# Swapping side chains on a minibinder for a TetR/AcrR regulator

The target is a TetR/AcrR family transcriptional regulator C-terminal domain-containing protein from an unclassified Streptomyces, possibly just one domain of it.

Target sequence: MAQAVASFTRPTASPHAMRYTEWVLHTLAGTGLPPYTKLHIHLTIFAHVQGLAMAEDMETQARQDTGLSAAEWMVRNEPQFDAISASGDYPLLNSRFEHEEFELDLDELFEFGLRRTLDGIAVMIGETSA

Starting binder, 79 residues: SELFRRLVRSVQAQGDVDEPLRLIVAWQAALNANENGELSDEDYDEFVDLLQAKYDAIMAGDEAEVARVDAEIDEIVDR

Here is the predicted structure of the unmutated complex.
Amino acid sequence: MAQAVASFTRPTASPHAMRYTEWVLHTLAGTGLPPYTKLHIHLTIFAHVQGLAMAEDMETQARQDTGLSAAEWMVRNEPQFDAISASGDYPLLNSRFEHEEFELDLDELFEFGLRRTLDGIAVMIGETSA
Amino acid sequence: SELFRRLVRSVQAQGDVDEPLRLIVAWQAALNANENGELSDEDYDEFVDLLQAKYDAIMAGDEAEVARVDAEIDEIVDR
């Protein structure tokens, strides 16, 4: 069974969740942002964290279903990918394999997205506080 | 699970003194872990109290207090 995934439209009415939301609004109090915008910042960060949680849950399920790690699965399926590459139909995808060794690390992906998100929020805060 | 530890370590490693918004990520991770039964109510309360202390220390420019709080966070995460 997949781990519980929180809903934007059906929030948990719990003291822990309320304390969290209240604290987020507190940390943004000096920004001059409208309350609705502060909630958008909160929900955007929430969505990013939930995306990692879902990806981890999917990987756990895939290991249970196949008995293989992601690396083992890629090795097992290399012939199928090689056959598709040989077709020439996907030149952009083929050039990726020729120039870089692809290794998807979910932590690296999460940090990449978080950095872009937080940088964008910081720019918005700087525009407002000026 | 390992997700809570990984998210908290990520927040600690990224120079949190200058980017308090990353503390929101850590709080969300703790809430997720508590809601999933992976973090007790008592450990959740202790952890989020430390996040509040860290935020206050960052805003005060108190680097020694940030380091002290991070050490206590490490203890909870390593449980």

The site is helical. Target Y20, W23, V24, I45, F46 and V49 offer aromatic and hydrophobic surface, with H16 and R19 alongside, while target F110, L114 and L118 lie among the charged D107, E111 and R115. The binder lays helix 2 across this site, with further contacts from helices 1 and 3.

All structures and outcomes here are computed, and none is measured. Each trial applies swaps to the current lead, initially the starting binder, and is compared with it.

## Trial 1: What do L31Y in helix 2 and E38K in a loop do?

Result: The ranking is about level, and the starting binder remains the current lead. Tyrosine rests against target H16, A17 and Y20 just as leucine does, suggesting room for a ring but little reward. Binder E38 only grazes target Q3, and lysine finds no steady partner.

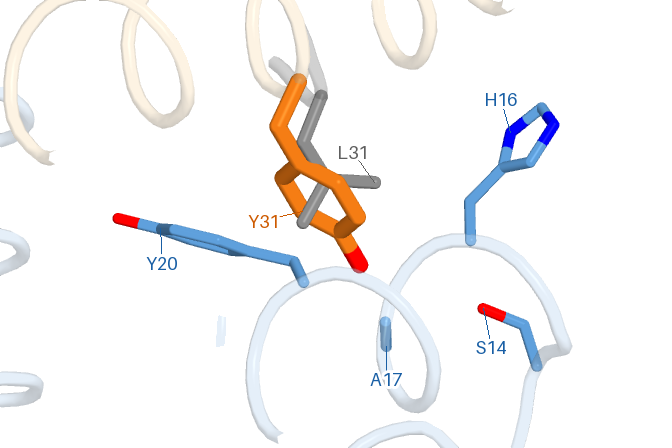
L31Y beside target H16, A17 and Y20, with the old side chain gray, the new one orange and target residues blue. Each close-up shows one of several predicted models, with close polar atoms joined by dashes; the description keeps to bonds found in a majority of the models.

## Trial 2: How do R6N, W27D and D45K fare, one in each helix?

Result: The trio is disfavored by the calculation and is dropped. Binder R6 normally forms salt bridges with target E56 and D107, binder W27 lies against target R19, Y20 and W23, and binder D45 pairs with target R19. Losing a ring and complementary charges could each hurt, but the variant's placement is too uncertain to read new contacts.

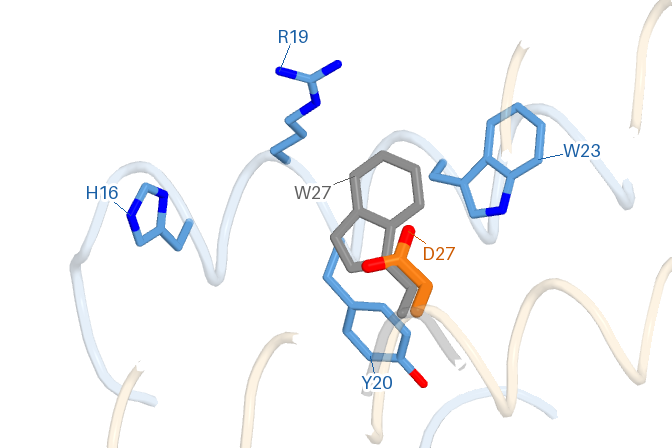
W27D with target H16, R19, Y20 and W23.

## Trial 3: What follows from S10K in helix 1 and Q52E in helix 3?

Result: This pair comes out ahead in the prediction and becomes the current lead. Binder position 10 trades serine's hydrogen bond to target E111 for lysine's contact with target F110. At binder position 52, a hydrogen bond to target R19 becomes a salt bridge, while contact with target W23 persists. Longer reach and an opposite charge are both plausible contributors.

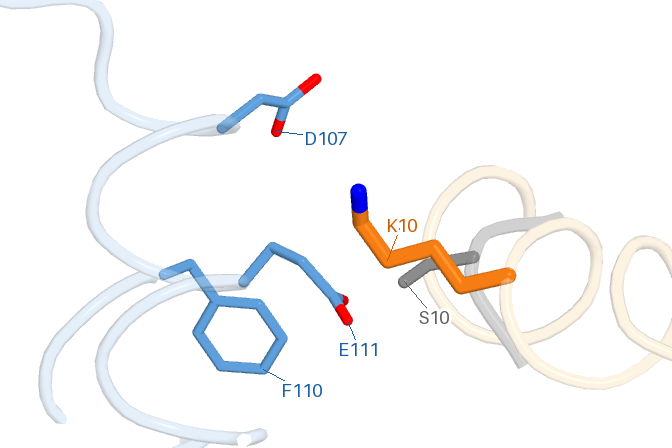
S10K with target D107, F110 and E111.

## Trial 4: What about L23F in helix 2, with D45W and Y55L in helix 3?

Result: The variant ranks worse and is set aside. Phenylalanine meets target W23 as leucine does. Tryptophan spreads over target P15, H16 and R19, where the current lead's aspartate makes little contact. However, binder Y55 lies against target W23 and T27, and leucine only brushes W23. That loss may outweigh the added surface.

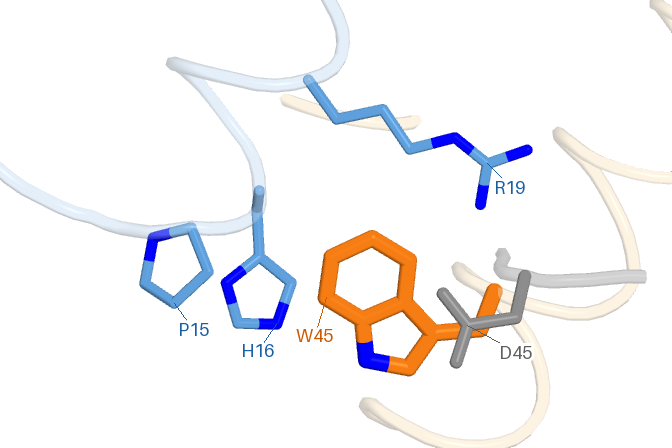
D45W with target P15, H16 and R19.

## Trial 5: How does helix 2 respond to R22Y and W27Y?

Result: The pair outperforms in silico, and both swaps join the current lead. Binder R22 forms a salt bridge with target E111 but sits near the like-charged target R115. Tyrosine avoids that repulsion and settles against target L114 and L118, while binder K10 now pairs with target E111. Binder Y27 gives up tryptophan's contact with target R19 but keeps a ring against target Y20 and W23. Either swap could drive the gain.

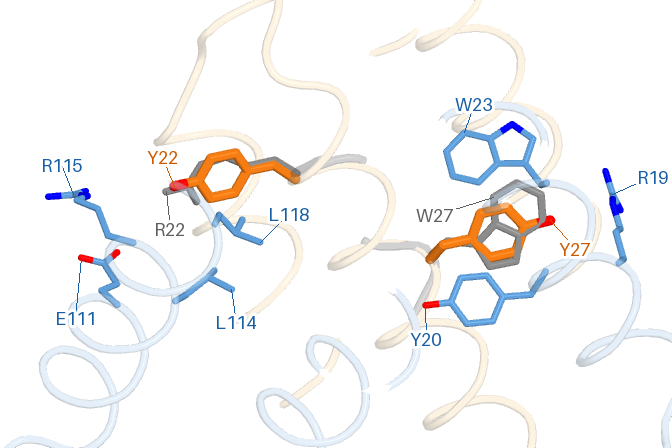
R22Y and W27Y with target R19, Y20, W23, E111, L114, R115 and L118.

## Trial 6: What happens with I24A and Q28Y in helix 2?

Result: The design falls far behind in the prediction and is discarded. Binder I24 nestles among target Y20, W23, V24 and I45, with a backbone hydrogen bond to Y20; alanine reaches only I45. Tyrosine retains binder Q28's contacts with target Y20, F46 and V49 but lacks its hydrogen bond to Y20. Both poorer filling and lost polar bonds probably matter.

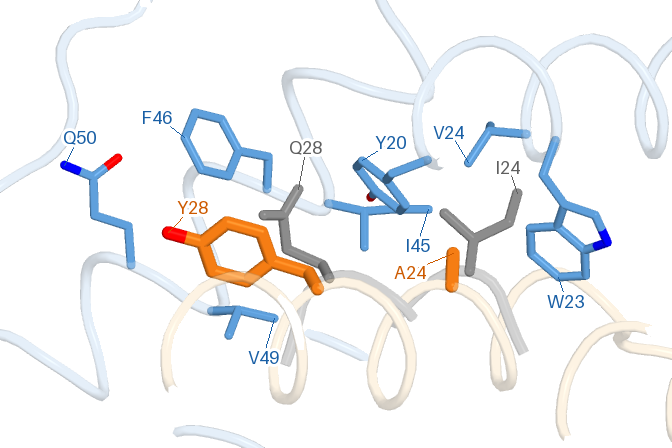
Q28Y and I24A with target Y20, W23, V24, I45, F46 and V49.

## Trial 7: Where do Y27R in helix 2 and Y55A in helix 3 lead?

Result: They underperform in silico, so neither is kept. Arginine still lies along target Y20 and W23, but brings positive charge near target R19. Alanine keeps contact with target W23 while losing tyrosine's reach to target H26 and T27. Repulsion and reduced coverage are both likely costs.

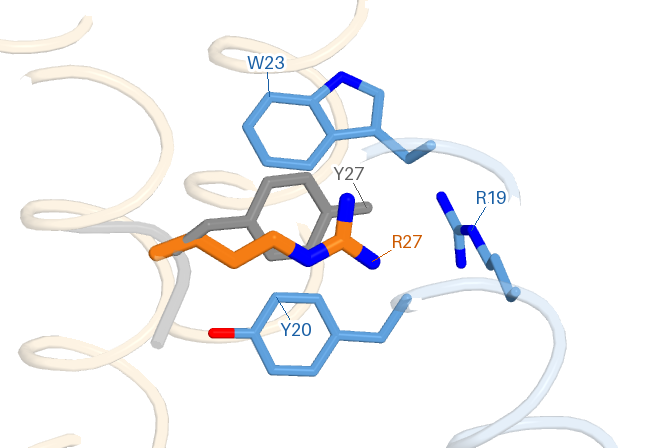
Y27R with target R19, Y20 and W23.

## Trial 8: What comes of L7Y in helix 1 and Y27V in helix 2?

Result: The calculation strongly disfavors the pair, and the current lead stands. Binder position 7 shifts from target F110 to target L52 and L114. Valine still touches target Y20 and W23, but a small branched side chain presumably covers those rings less well than tyrosine.

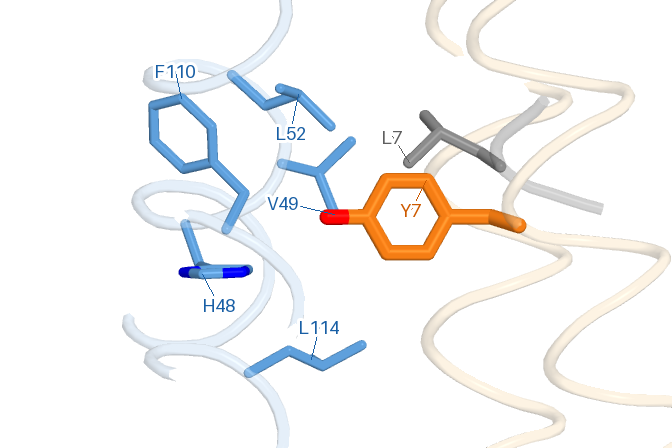
L7Y with target V49, L52, F110 and L114.

## Trial 9: How does Y27V fare alongside L21Y, also in helix 2?

Result: This combination ranks far worse and is dropped. Binder L21 sits against target L118, I121 and A122; tyrosine keeps I121 but otherwise moves to target L28 and I125, perhaps because of its bulk. Valine again touches target Y20 and W23. Its presence in both this trial and the previous one casts suspicion on it, without clearing either partner swap.

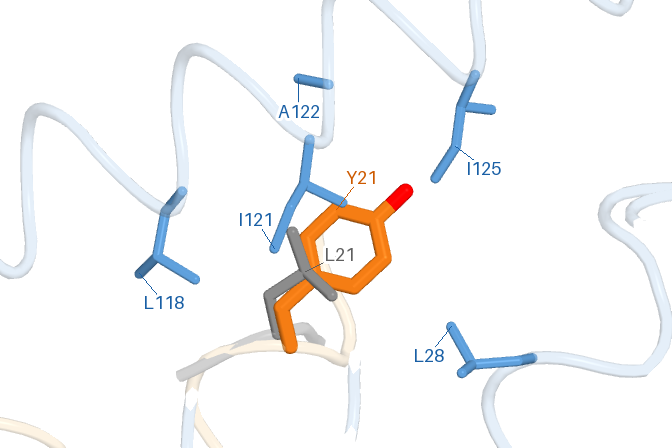
L21Y with target L28, L118, I121, A122 and I125.

## Trial 10: What do Y27L and N34Y do in helix 2?

Result: The variant underperforms by a wide margin in silico and is not retained. Binder Y34 preserves asparagine's hydrogen bond to target H16 and also leans against it. Leucine keeps tyrosine's partners, target Y20 and W23, but binder I24 loses its side-chain contact with target Y20, and binder V25 leaves target I45. A flat ring at binder position 27 may help seat the whole helix.

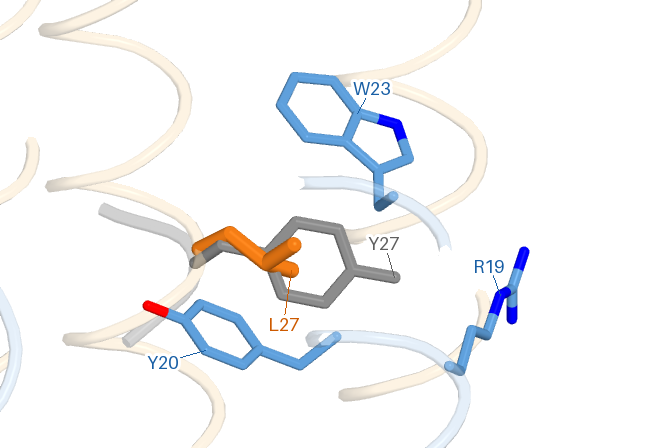
Y27L with target R19, Y20 and W23.

## Trial 11: What about A29G in helix 2 and E52Q in helix 3?

Result: The pair comes out behind in the prediction, leaving the current lead unchanged. Glycine loses alanine's faint contact with target V49 and generally makes helices less stable. Glutamine replaces the salt bridge to target R19 with a hydrogen bond to target W23. This fits a preference for glutamate at binder position 52, though glycine could share the blame.

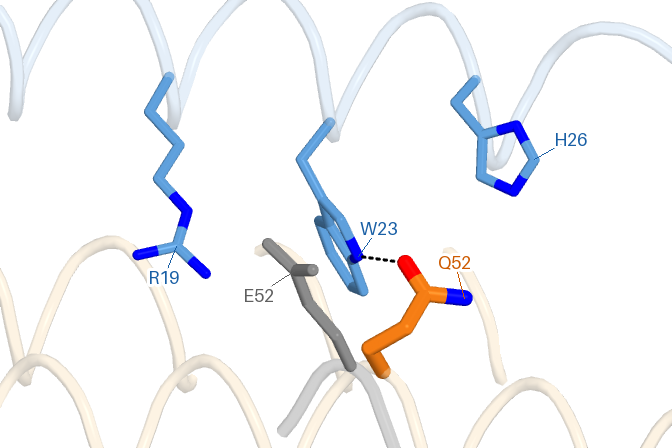
E52Q with target R19, W23 and H26.

## Trial 12: How do I24E in helix 2 and E52D in helix 3 compare?

Result: They rank worse, and both are discarded. Binder E24 hydrogen-bonds to target Y20 and H42, but places a charge against the hydrophobic target V24 and I45, which is probably costly. Binder D52 hydrogen-bonds to target W23 and loses the salt bridge to target R19. Aspartate has glutamate's charge but apparently not the reach.

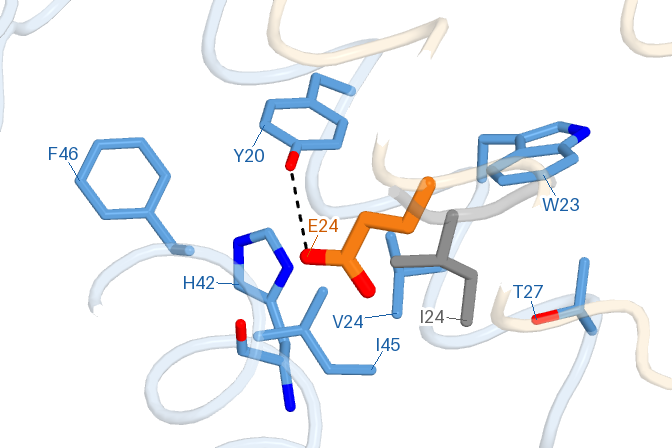
I24E with target Y20, W23, V24, H42 and I45.

## Trial 13: What follows from L23E in helix 2 and Y44L in helix 3?

Result: The design is heavily disfavored by the calculation and is set aside. Glutamate lies against target W23, which binder L23 only skims in the current lead. Binder position 44 still meets target H16, although binder L31 and N34 lose their contacts with that histidine. This end may be less well seated, but the contacts do not clearly explain so large a drop.

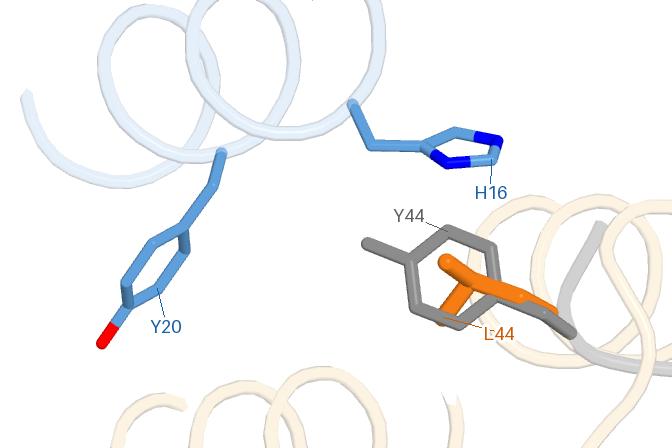
Y44L with target H16 and Y20.

## Trial 14: What happens with N32V in helix 2 and Y44W in helix 3?

Result: The pair underperforms in silico and is not carried forward. Tryptophan extends binder position 44's contact from target H16 to target R19. Valine cannot form binder N32's hydrogen bond to target Q50, and merely grazes target V49, Q50 and A53. The missing bond is a plausible cost.

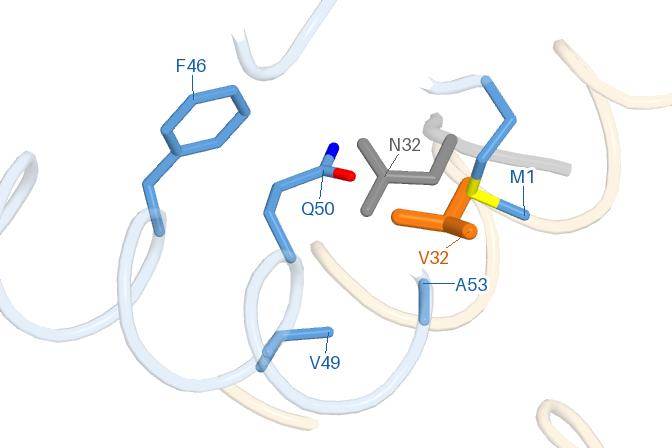
N32V with target V49, Q50 and A53.

## Trial 15: Where do N32T in helix 2 and E52Y in helix 3 lead?

Result: The variant comes out behind in the prediction, so the current lead holds. Despite its hydroxyl, threonine also loses the hydrogen bond to target Q50, suggesting that geometry matters as well as polarity. Tyrosine stays against target W23 but gives up the salt bridge to target R19, and binder D49 loses its bridge to that arginine too.

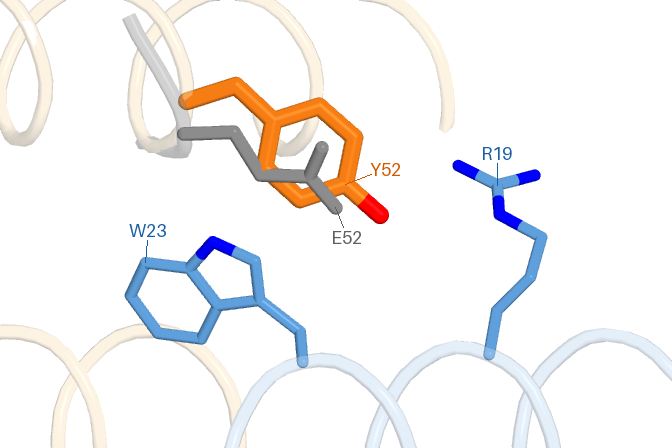
E52Y with target R19 and W23.

## Trial 16: How does helix 2 respond to I24L and Y27L?

Result: The design ranks far worse and is dropped. Binder L24 keeps target W23, V24 and I45, but loses isoleucine's contact and backbone hydrogen bond with target Y20. Binder L27 touches target Y20 and W23 as tyrosine does. Shape seems to matter beyond hydrophobicity here, though neither swap is tested alone.

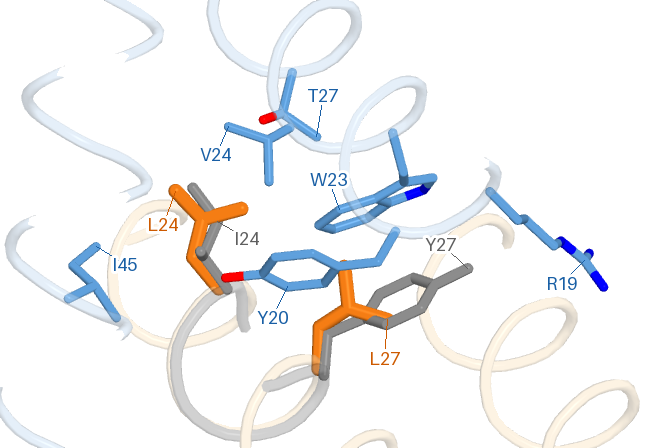
I24L and Y27L with target R19, Y20, W23, V24 and I45.

## Trial 17: What do G15P and D18P in a loop do, with A29V in helix 2?

Result: The trio is favored by the calculation and becomes the current lead. Binder P15, like glycine, has no steady target contact, whereas binder P18 reaches target A122, which aspartate does not. Valine turns alanine's glancing touch on target V49 into fuller contact.

Nearby, binder D16 gains a salt bridge with target R115 and binder V17 meets target L118, while binder Y22 leaves target L114 and L118. The prolines may stiffen the loop in a useful shape, but their effect cannot be separated from valine's.

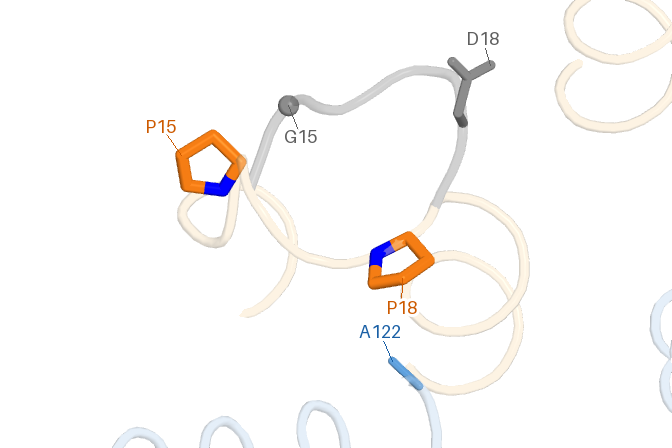
D18P and G15P with target A122, the old binder laid onto the new pose.

## The overall best design

The design from trial 17 ranks far better than the start and has a confidently predicted interface. It carries S10K, G15P, D18P, R22Y, W27Y, A29V and Q52E.

Final sequence: SELFRRLVRKVQAQPDVPEPLYLIVAYQVALNANENGELSDEDYDEFVDLLEAKYDAIMAGDEAEVARVDAEIDEIVDR

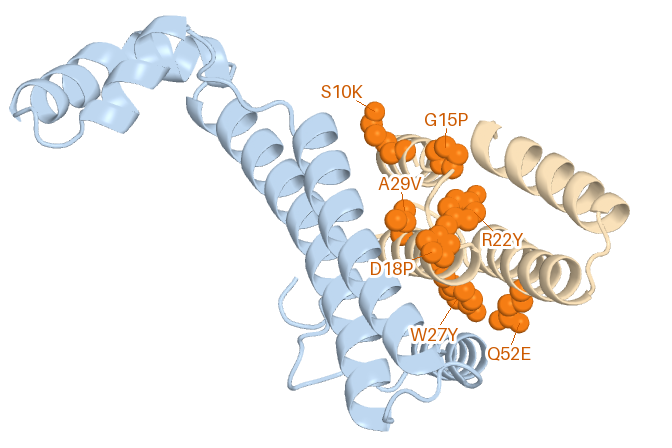
The whole final complex, with the target pale blue, the binder pale orange and side chains that differ from the start as orange spheres.

## What this target wants from a binder

Because swaps come in groups, preferences at single positions are inferences. The predictions favor a closely fitted helix 2: binder L21 against target L118 and I121, binder I24 and V25 against target I45, and binder V29 against target V49. They favor aromatic rings at binder positions 27 and 55, beside target W23, and tyrosine at binder position 44, beside target H16.

Among polar contacts, they favor binder Q28 and N32 hydrogen-bonding to target Y20 and Q50, respectively. Positive binder R6 and K10 suit the acidic patch of target E56, D107 and E111. Negative binder D49 and E52 suit target R19, as does binder D16 for target R115, in a loop that may benefit from prolines.

The predictions argue against replacing binder I24, even with leucine, removing the ring at binder position 27 or 55, or shortening or neutralizing binder E52. Positive charge near target R19 or R115 also looks best avoided.